# Fitting an antibody to the acidic face of acyl carrier protein

How can a binder grip a surface that mixes many carboxylates with exposed hydrophobic side chains? Charged groups need partners when they lose their water, while nonpolar ones need close packing. This is the problem that acyl carrier protein from Synechococcus sp. poses to an antibody Fv.

Target sequence: MSQEILEKVRSIVAEQLSVDAAEVKPESNFQNDLGADSLDTVELVMALEEAFDIEIPDEAAEGIATVGDAVSYIQEKKG

Starting antibody: VH: EVQLVESGGGLVKPGGSLKLSCTASGFTFSDYSMSWVRQTPEKRLEWVAFIKFDDSKKYYPDTVKGRFTISRDNAENTLYLQMSSLKSEDTAIYYCARNLLPLPRYWGLGTTLTVSS VL: DIQMTQSPSSLSASLGGRVTITCKASQDVGRRVAWYQHKPGKGPRLLIHYASRLRPGIPSRFSGSGSGRDYSFSISNLEPEDVATYYCLQYNSGLSFGAGTKLELK

Predicted complex (target, then binder):
């Protein structure tokens, strides 16, 4: 798992969900652990697309439940 | 590049039926939820149908519920809108849109439906 | 359900100027407001989502703000290419568009 991608994702998640970055770990679930609702998840996906200049299809977005899932998807698309 | 091309519009009498088509290219169609949005002669935009990428969910506003049916053929990269019991207030330009989840993000050029005696 | 009251219905402004368009929601929409640009003969173009987030490739002279029920959209340094009709959209509960604002240059 790229530490650079992980740290950038952690920063975006902390800002988007208004949570402490220390609470944002690879295993953290957006809804169950970080308090996101479904629309928060939509806005988070869009923020990740914008930050990493990638496209996250709706099908893929539905499979992104944890911080680690997001990092893995971004790593796959970047390289 | 994302392309959405609507077709099947025309002139229909009140009470009639018509099926619109939207052919998609430049992306993996089966990965995206889709919508139909219409623009009335008064230039208002109104959402009329949503379909999830896997066909599992379809949503409609009350104004068209029971009269309009959204469907998709992922093998043919085509989105459909079956319209029945048409009324004069259904007169509009109908746009196919690829969603960013609930938000229509990429729109076609539209196809015109006129419902008139 | 949720109504978006957009004003004004039309604007006329000078090249290089600044305009502001507002939308008021009938209830709190939690910043789930988007802004679209629509030019004749083209499909609408998403400019802003979540009240203030600019989509990639949209010039920074476009901006949005607001919370609760009250939202604003502004264009600074107006250019000829900005002639269009602009719509707000709430996506907190269903989808509801504002009535649109037609922008013209003097």

Every structure and outcome here comes from modelling, so the effects are plausible predictions that no experiment has checked. Numbering is sequential along each chain. Each round mutates the reference, meaning the best design so far.

## Round 1: heavy-chain Tyr32Ala

Q: Is the Tyr32Ala variant predicted to bind less well than the reference?

A: Yes, weaker binding is predicted. In CDR-H1, tyrosine hydrogen-bonds to target Glu55 and rests against Pro57. Alanine keeps no stable contact, presumably because it lacks both reach and a hydroxyl. The reference stays.

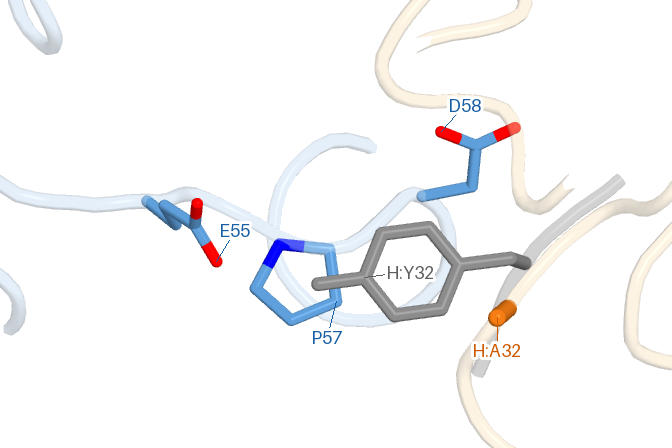
Heavy-chain Tyr32Ala near target Glu55, Pro57 and Asp58, with the old side chain gray, the new one orange and target residues blue. Throughout, dashed lines are the polar contacts of just the one model drawn; a bond that most other predictions lack is treated as absent in the text.

## Round 2: heavy-chain Asp31Ser, Ser33His and Pro102Arg

Q: Do these three mutations raise predicted binding?

A: They do, and all are carried forward. In CDR-H1, Asp31 sits against target Glu59, charge facing like charge. Serine hydrogen-bonds to Glu59 instead, preserving the backbone bonds to Asp58 and Glu59. His33 trades serine's side-chain bond to target Asp58 for packing. In CDR-H3, Arg102 touches target Leu39, whereas proline touches Val42. Relief of repulsion may help, but this round cannot apportion credit.

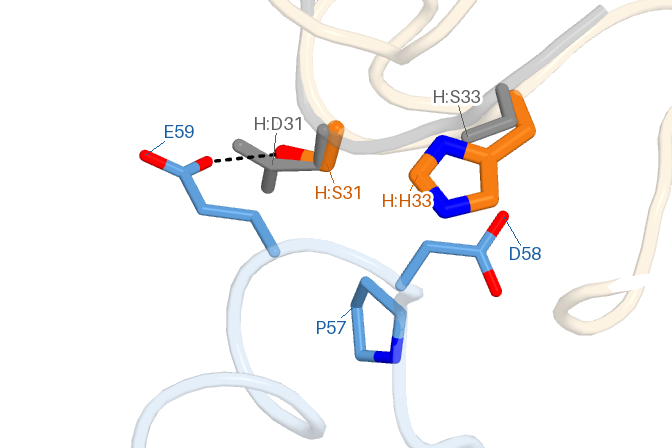
Heavy-chain Asp31Ser and Ser33His beside target Pro57, Asp58 and Glu59.

## Round 3: heavy-chain His33Ser and Asn99Ser, light-chain Tyr91Phe

Q: Is any binding benefit expected from this trio?

A: Neither benefit nor harm is predicted, so the reference stays. Ser33 hydrogen-bonds to target Asp58 in place of histidine's packing and backbone bond. Position 99 in CDR-H3 only grazes Asp58 either way. In CDR-L3, Phe91 gives up tyrosine's hydrogen bond and packing with target Glu43. New CDR-H3 packing against target Val42 and Met46 may compensate.

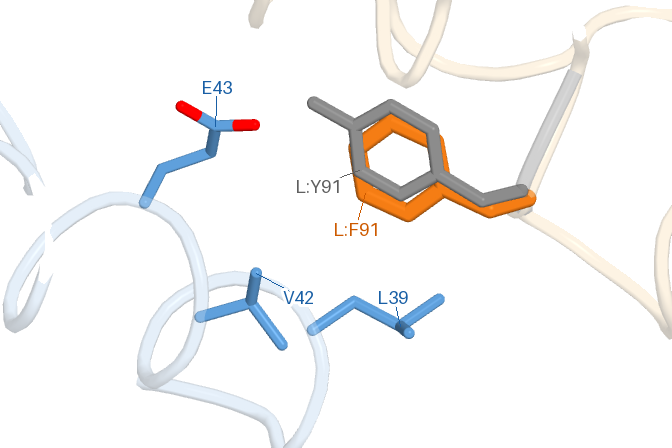
Light-chain Tyr91Phe near target Leu39, Val42 and Glu43.

## Round 4: heavy-chain Tyr32Ser and Arg102Thr

Q: Is a variant with this pair expected to bind less well than the reference?

A: Yes, weaker binding is expected, and neither mutation is kept. Ser32 loses the bond to target Glu55 and merely brushes Pro57, while Thr102 largely loses Leu39. Serine's hydroxyl probably cannot reach as tyrosine's does, consistent with round 1, though either mutation could contribute.

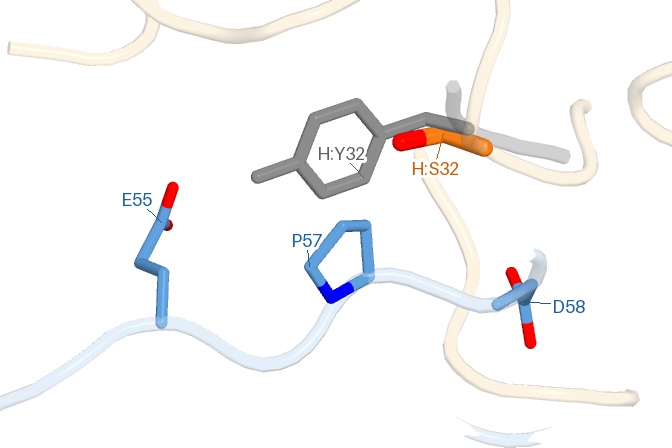
Heavy-chain Tyr32Ser near target Glu55, Pro57 and Asp58.

## Round 5: light-chain Arg32Tyr and Tyr91Lys

Q: Does this combination raise computed binding?

A: It doesn't; it lowers it sharply and is dropped. In the reference, CDR-L1 Arg32 forms salt bridges with target Asp37 and Asp40 and touches Leu39, while Tyr91 engages Glu43. Lysine might seem suited to a glutamate, but the variant has no reliable modelled pose, leaving the cause unclear.

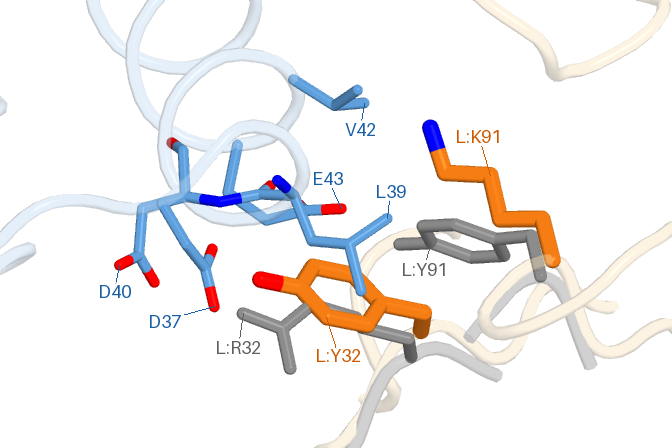
Light-chain Arg32Tyr and Tyr91Lys, overlaid on the earlier pose near target Asp37, Leu39, Asp40 and Glu43.

## Round 6: heavy-chain Tyr106Gly, light-chain Arg32Gln and Tyr91Asp

Q: Any predicted binding benefit from these mutations?

A: None. The set is a severe predicted liability and is discarded. CDR-H3 Tyr106 only skims target Glu55 in the reference. Gln32 removes a charge that pairs with target aspartates, and Asp91 could repel Glu43. These remain guesses, since the model cannot place the variant with confidence.

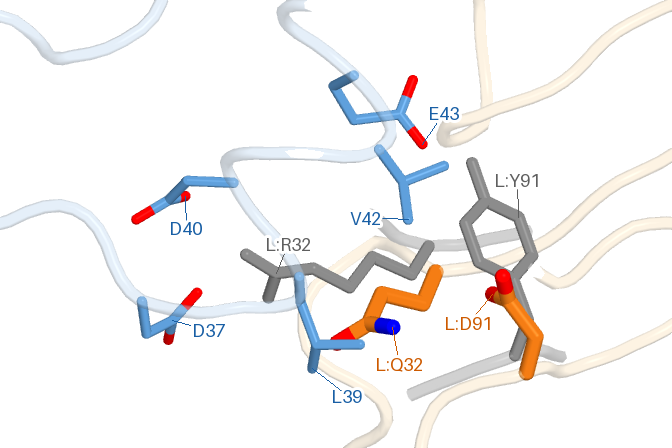
Light-chain Arg32Gln and Tyr91Asp, overlaid on the earlier pose near target Asp37, Leu39, Asp40 and Glu43.

## Round 7: heavy-chain Ser31Asp

Q: Is the Ser31Asp variant predicted to bind less well than the reference?

A: Yes, much weaker binding is predicted, so serine stays. Aspartate keeps the backbone bonds but replaces the side-chain hydrogen bond to target Glu59 with a close approach of like charges. This lone reversal suggests that Ser31 matters to the gain in round 2.

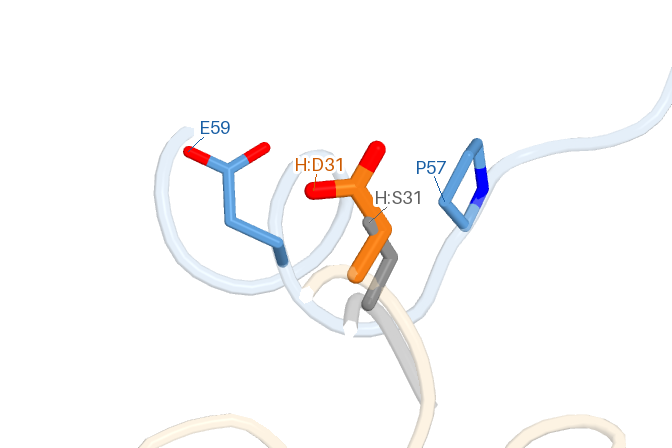
Heavy-chain Ser31Asp beside target Pro57 and Glu59.

## Round 8: heavy-chain Phe53Leu

Q: Does Phe53Leu raise predicted binding?

A: No, it lowers it greatly, and phenylalanine remains. This CDR-H2 ring lies against target Asp58, Glu59 and Glu62. With leucine, no dependable pose emerges. A broad, flat ring may cover these side chains in a way a branched one cannot.

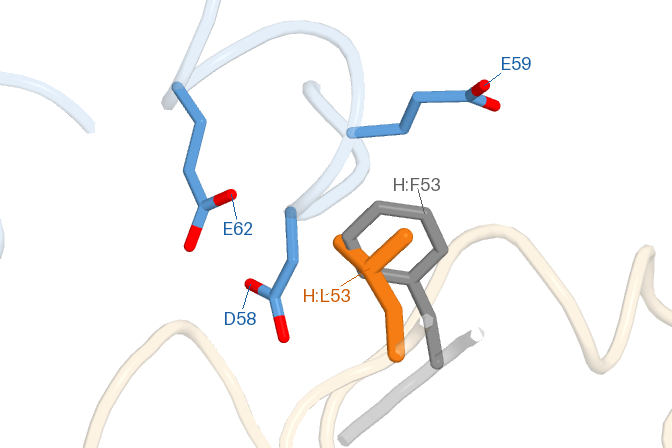
Heavy-chain Phe53Leu beside target Asp58, Glu59 and Glu62.

## Round 9: heavy-chain Tyr32Ala, light-chain Arg55Lys

Q: Is a binding benefit expected from this pair?

A: None; the predicted cost is large, and the reference stands. Tyr32's contacts with target Glu55 and Pro57 are again at stake. CDR-L2 Arg55 packs against target Met46 and pairs with Glu50. Lysine keeps the charge but lacks the flat guanidinium group. With the pose uncertain and Tyr32Ala already unfavorable, lysine's share is unknown.

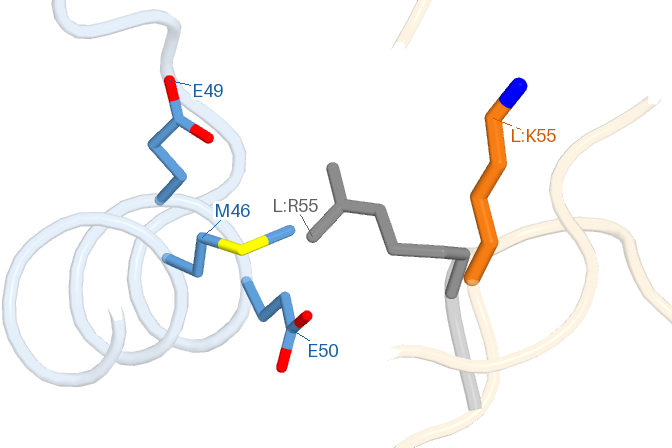
Light-chain Arg55Lys, overlaid on the earlier pose near target Met46, Glu49 and Glu50.

## Round 10: heavy-chain Leu101His, light-chain Asn92Thr

Q: Is this variant expected to bind less well than the reference?

A: No; better binding is expected, and both mutations join the reference. CDR-H3 Leu101 touches target Thr41 and Val42. Histidine packs against Val42, Val45 and Met46 and adds hydrogen bonds to Glu49 and Asp58, retaining the backbone bond to Asp58. Its polar ring seems suited to a hydrophobic patch edged with acids. In CDR-L3, Thr92 packs against target Leu39, which asparagine scarcely reaches.

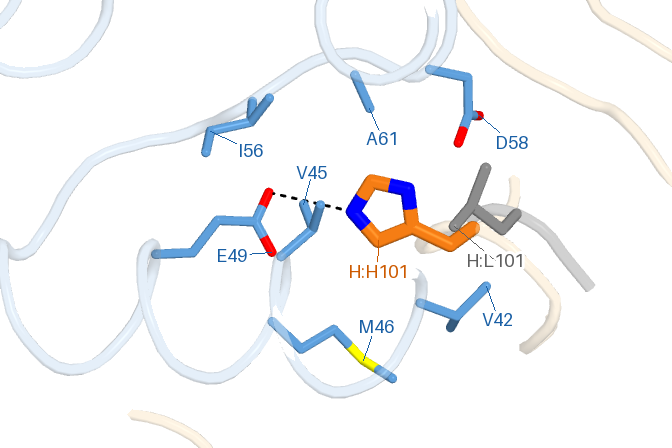
Heavy-chain Leu101His among target Val42, Val45, Met46, Glu49 and Asp58.

## Round 11: heavy-chain His101Arg

Q: Does His101Arg raise modelled binding?

A: It doesn't; it lowers it steeply, so histidine stays. Arginine retains only the packing on target Val42 and the backbone bond to Asp58. Contacts with Val45 and Met46 vanish, as do both side-chain hydrogen bonds. Fit apparently matters more here than positive charge.

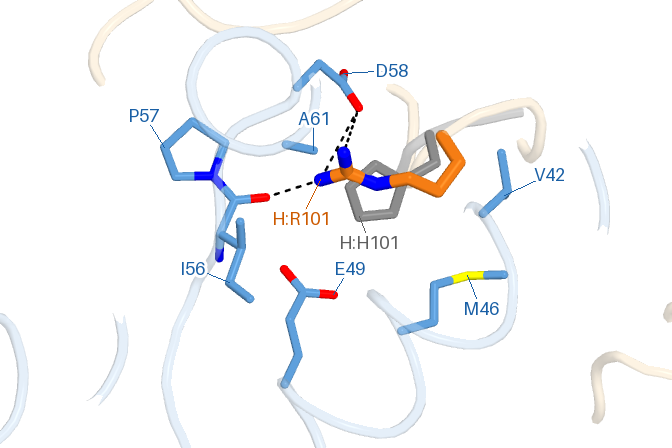
Heavy-chain His101Arg near target Val42, Met46, Glu49 and Asp58.

## Round 12: light-chain Arg32Tyr

Q: Any predicted binding benefit from Arg32Tyr alone?

A: Yes, a benefit is predicted, and the mutation is carried forward. Tyrosine gives up the salt bridge with target Asp40 but packs against Glu43 as well as Leu39. Light-chain Arg53 gains a salt bridge with Glu43, and heavy-chain His101 gains packing on Glu49. These contacts seem to outweigh the lost pairing. Suspicion for round 5 now falls on Tyr91Lys, although the background differs.

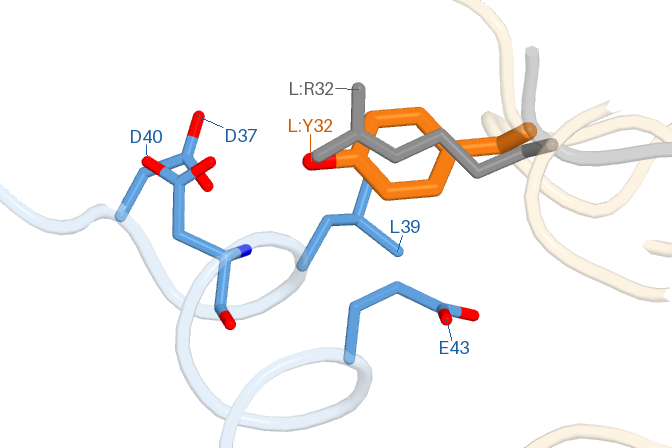
Light-chain Arg32Tyr near target Asp37, Leu39, Asp40 and Glu43.

## Round 13: heavy-chain Leu100Phe and His101Phe, light-chain Tyr32Leu

Q: Is weaker binding predicted for this trio than for the reference?

A: Yes, far weaker binding is predicted, and none of the three is kept. In CDR-H3, Phe100 extends leucine's contact with target Met46 to Val42, Val45 and Ala61. Phe101 touches Val42 but loses histidine's packing and side-chain bonds to Glu49 and Asp58. Leu32 contacts the same residues as tyrosine. Losing histidine plausibly hurts, as in round 11, but the mutations are not separated.

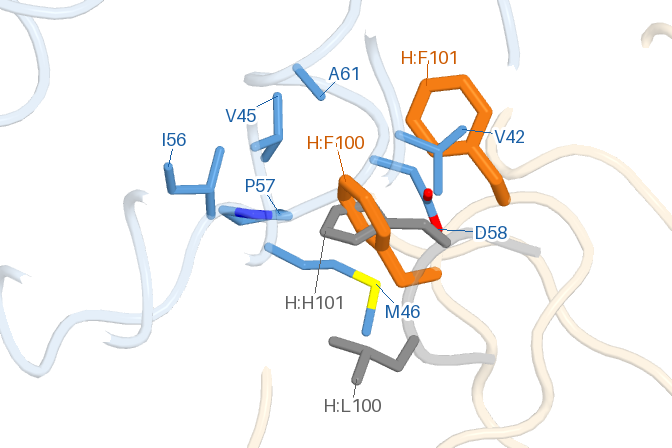
Heavy-chain Leu100Phe and His101Phe near target Val42, Val45, Met46, Asp58 and Ala61.

## Round 14: heavy-chain Lys57Val, light-chain Thr92Asn

Q: Do these mutations raise predicted binding?

A: They don't; predicted binding is flat, and the reference stays. Position 57 in CDR-H2 makes no lasting target contact either way. Asn92 loosens the contact with target Leu39 at little apparent cost, hinting that His101 supplies most of round 10's gain.

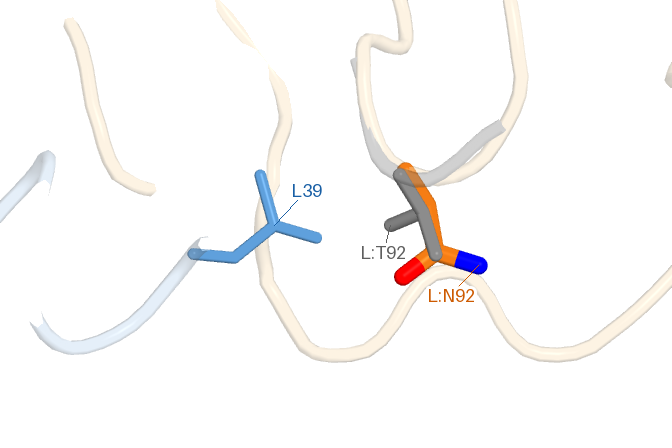
Light-chain Thr92Asn beside target Leu39.

## Round 15: heavy-chain Phe53Ser, light-chain Arg53Phe

Q: Is any binding benefit predicted from this pair?

A: None. It is a major predicted liability and is dropped. Serine removes the ring covering target Asp58, Glu59 and Glu62. In CDR-L2, phenylalanine cannot reproduce arginine's hydrogen bond to target Gln16 or salt bridge with Glu43. Either loss could matter, and no trustworthy pose distinguishes them.

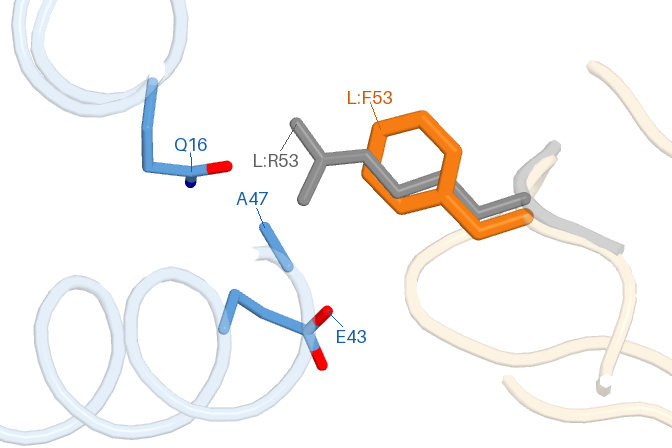
Light-chain Arg53Phe, overlaid on the earlier pose near target Gln16, Glu43 and Ala47.

## The resulting antibody

The best design comes from round 12. It carries heavy-chain Asp31Ser, Ser33His, Leu101His and Pro102Arg, with light-chain Arg32Tyr and Asn92Thr. Its interface is confidently modelled, and its predicted binding is far better than that of the start.

Final antibody: VH: EVQLVESGGGLVKPGGSLKLSCTASGFTFSSYHMSWVRQTPEKRLEWVAFIKFDDSKKYYPDTVKGRFTISRDNAENTLYLQMSSLKSEDTAIYYCARNLHRLPRYWGLGTTLTVSS VL: DIQMTQSPSSLSASLGGRVTITCKASQDVGRYVAWYQHKPGKGPRLLIHYASRLRPGIPSRFSGSGSGRDYSFSISNLEPEDVATYYCLQYTSGLSFGAGTKLELK

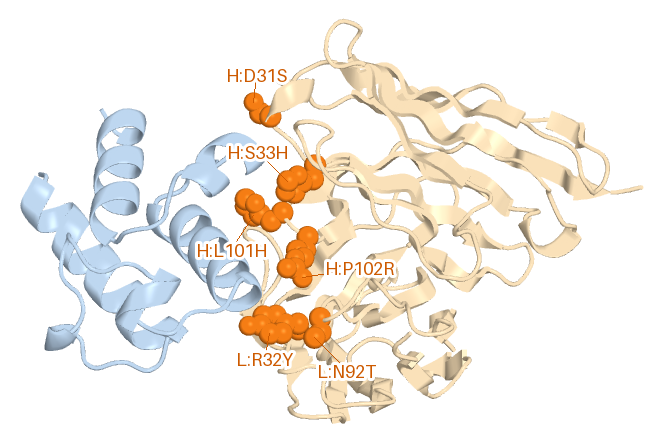
The final complex, with the target pale blue, the antibody pale orange and side chains differing from the start as orange spheres.

## What this target wants

On the heavy chain, the predictions favor small, neutral Ser31 beside target Glu59, Tyr32 reaching Glu55 and Pro57, and aromatic Phe53 over Asp58, Glu59 and Glu62. They favor His101, which combines packing around target Val45 and Met46 with hydrogen bonds to Glu49 and Asp58.

On the light chain, they favor Tyr32 against target Leu39 and Glu43. Arg53 and Arg55 pair with target Glu43 and Glu50 and seem worth keeping, though neither is tested alone. Heavy-chain positions 33, 57 and 99 and light-chain 92 appear more forgiving.

The predictions argue against aspartate at heavy-chain 31, small residues at heavy-chain 32, losing the heavy-chain 53 ring, arginine at heavy-chain 101 and, less certainly, charge at light-chain 91. Even on this acidic surface, well-fitted rings and hydrogen bonds can be favored over extra positive charge.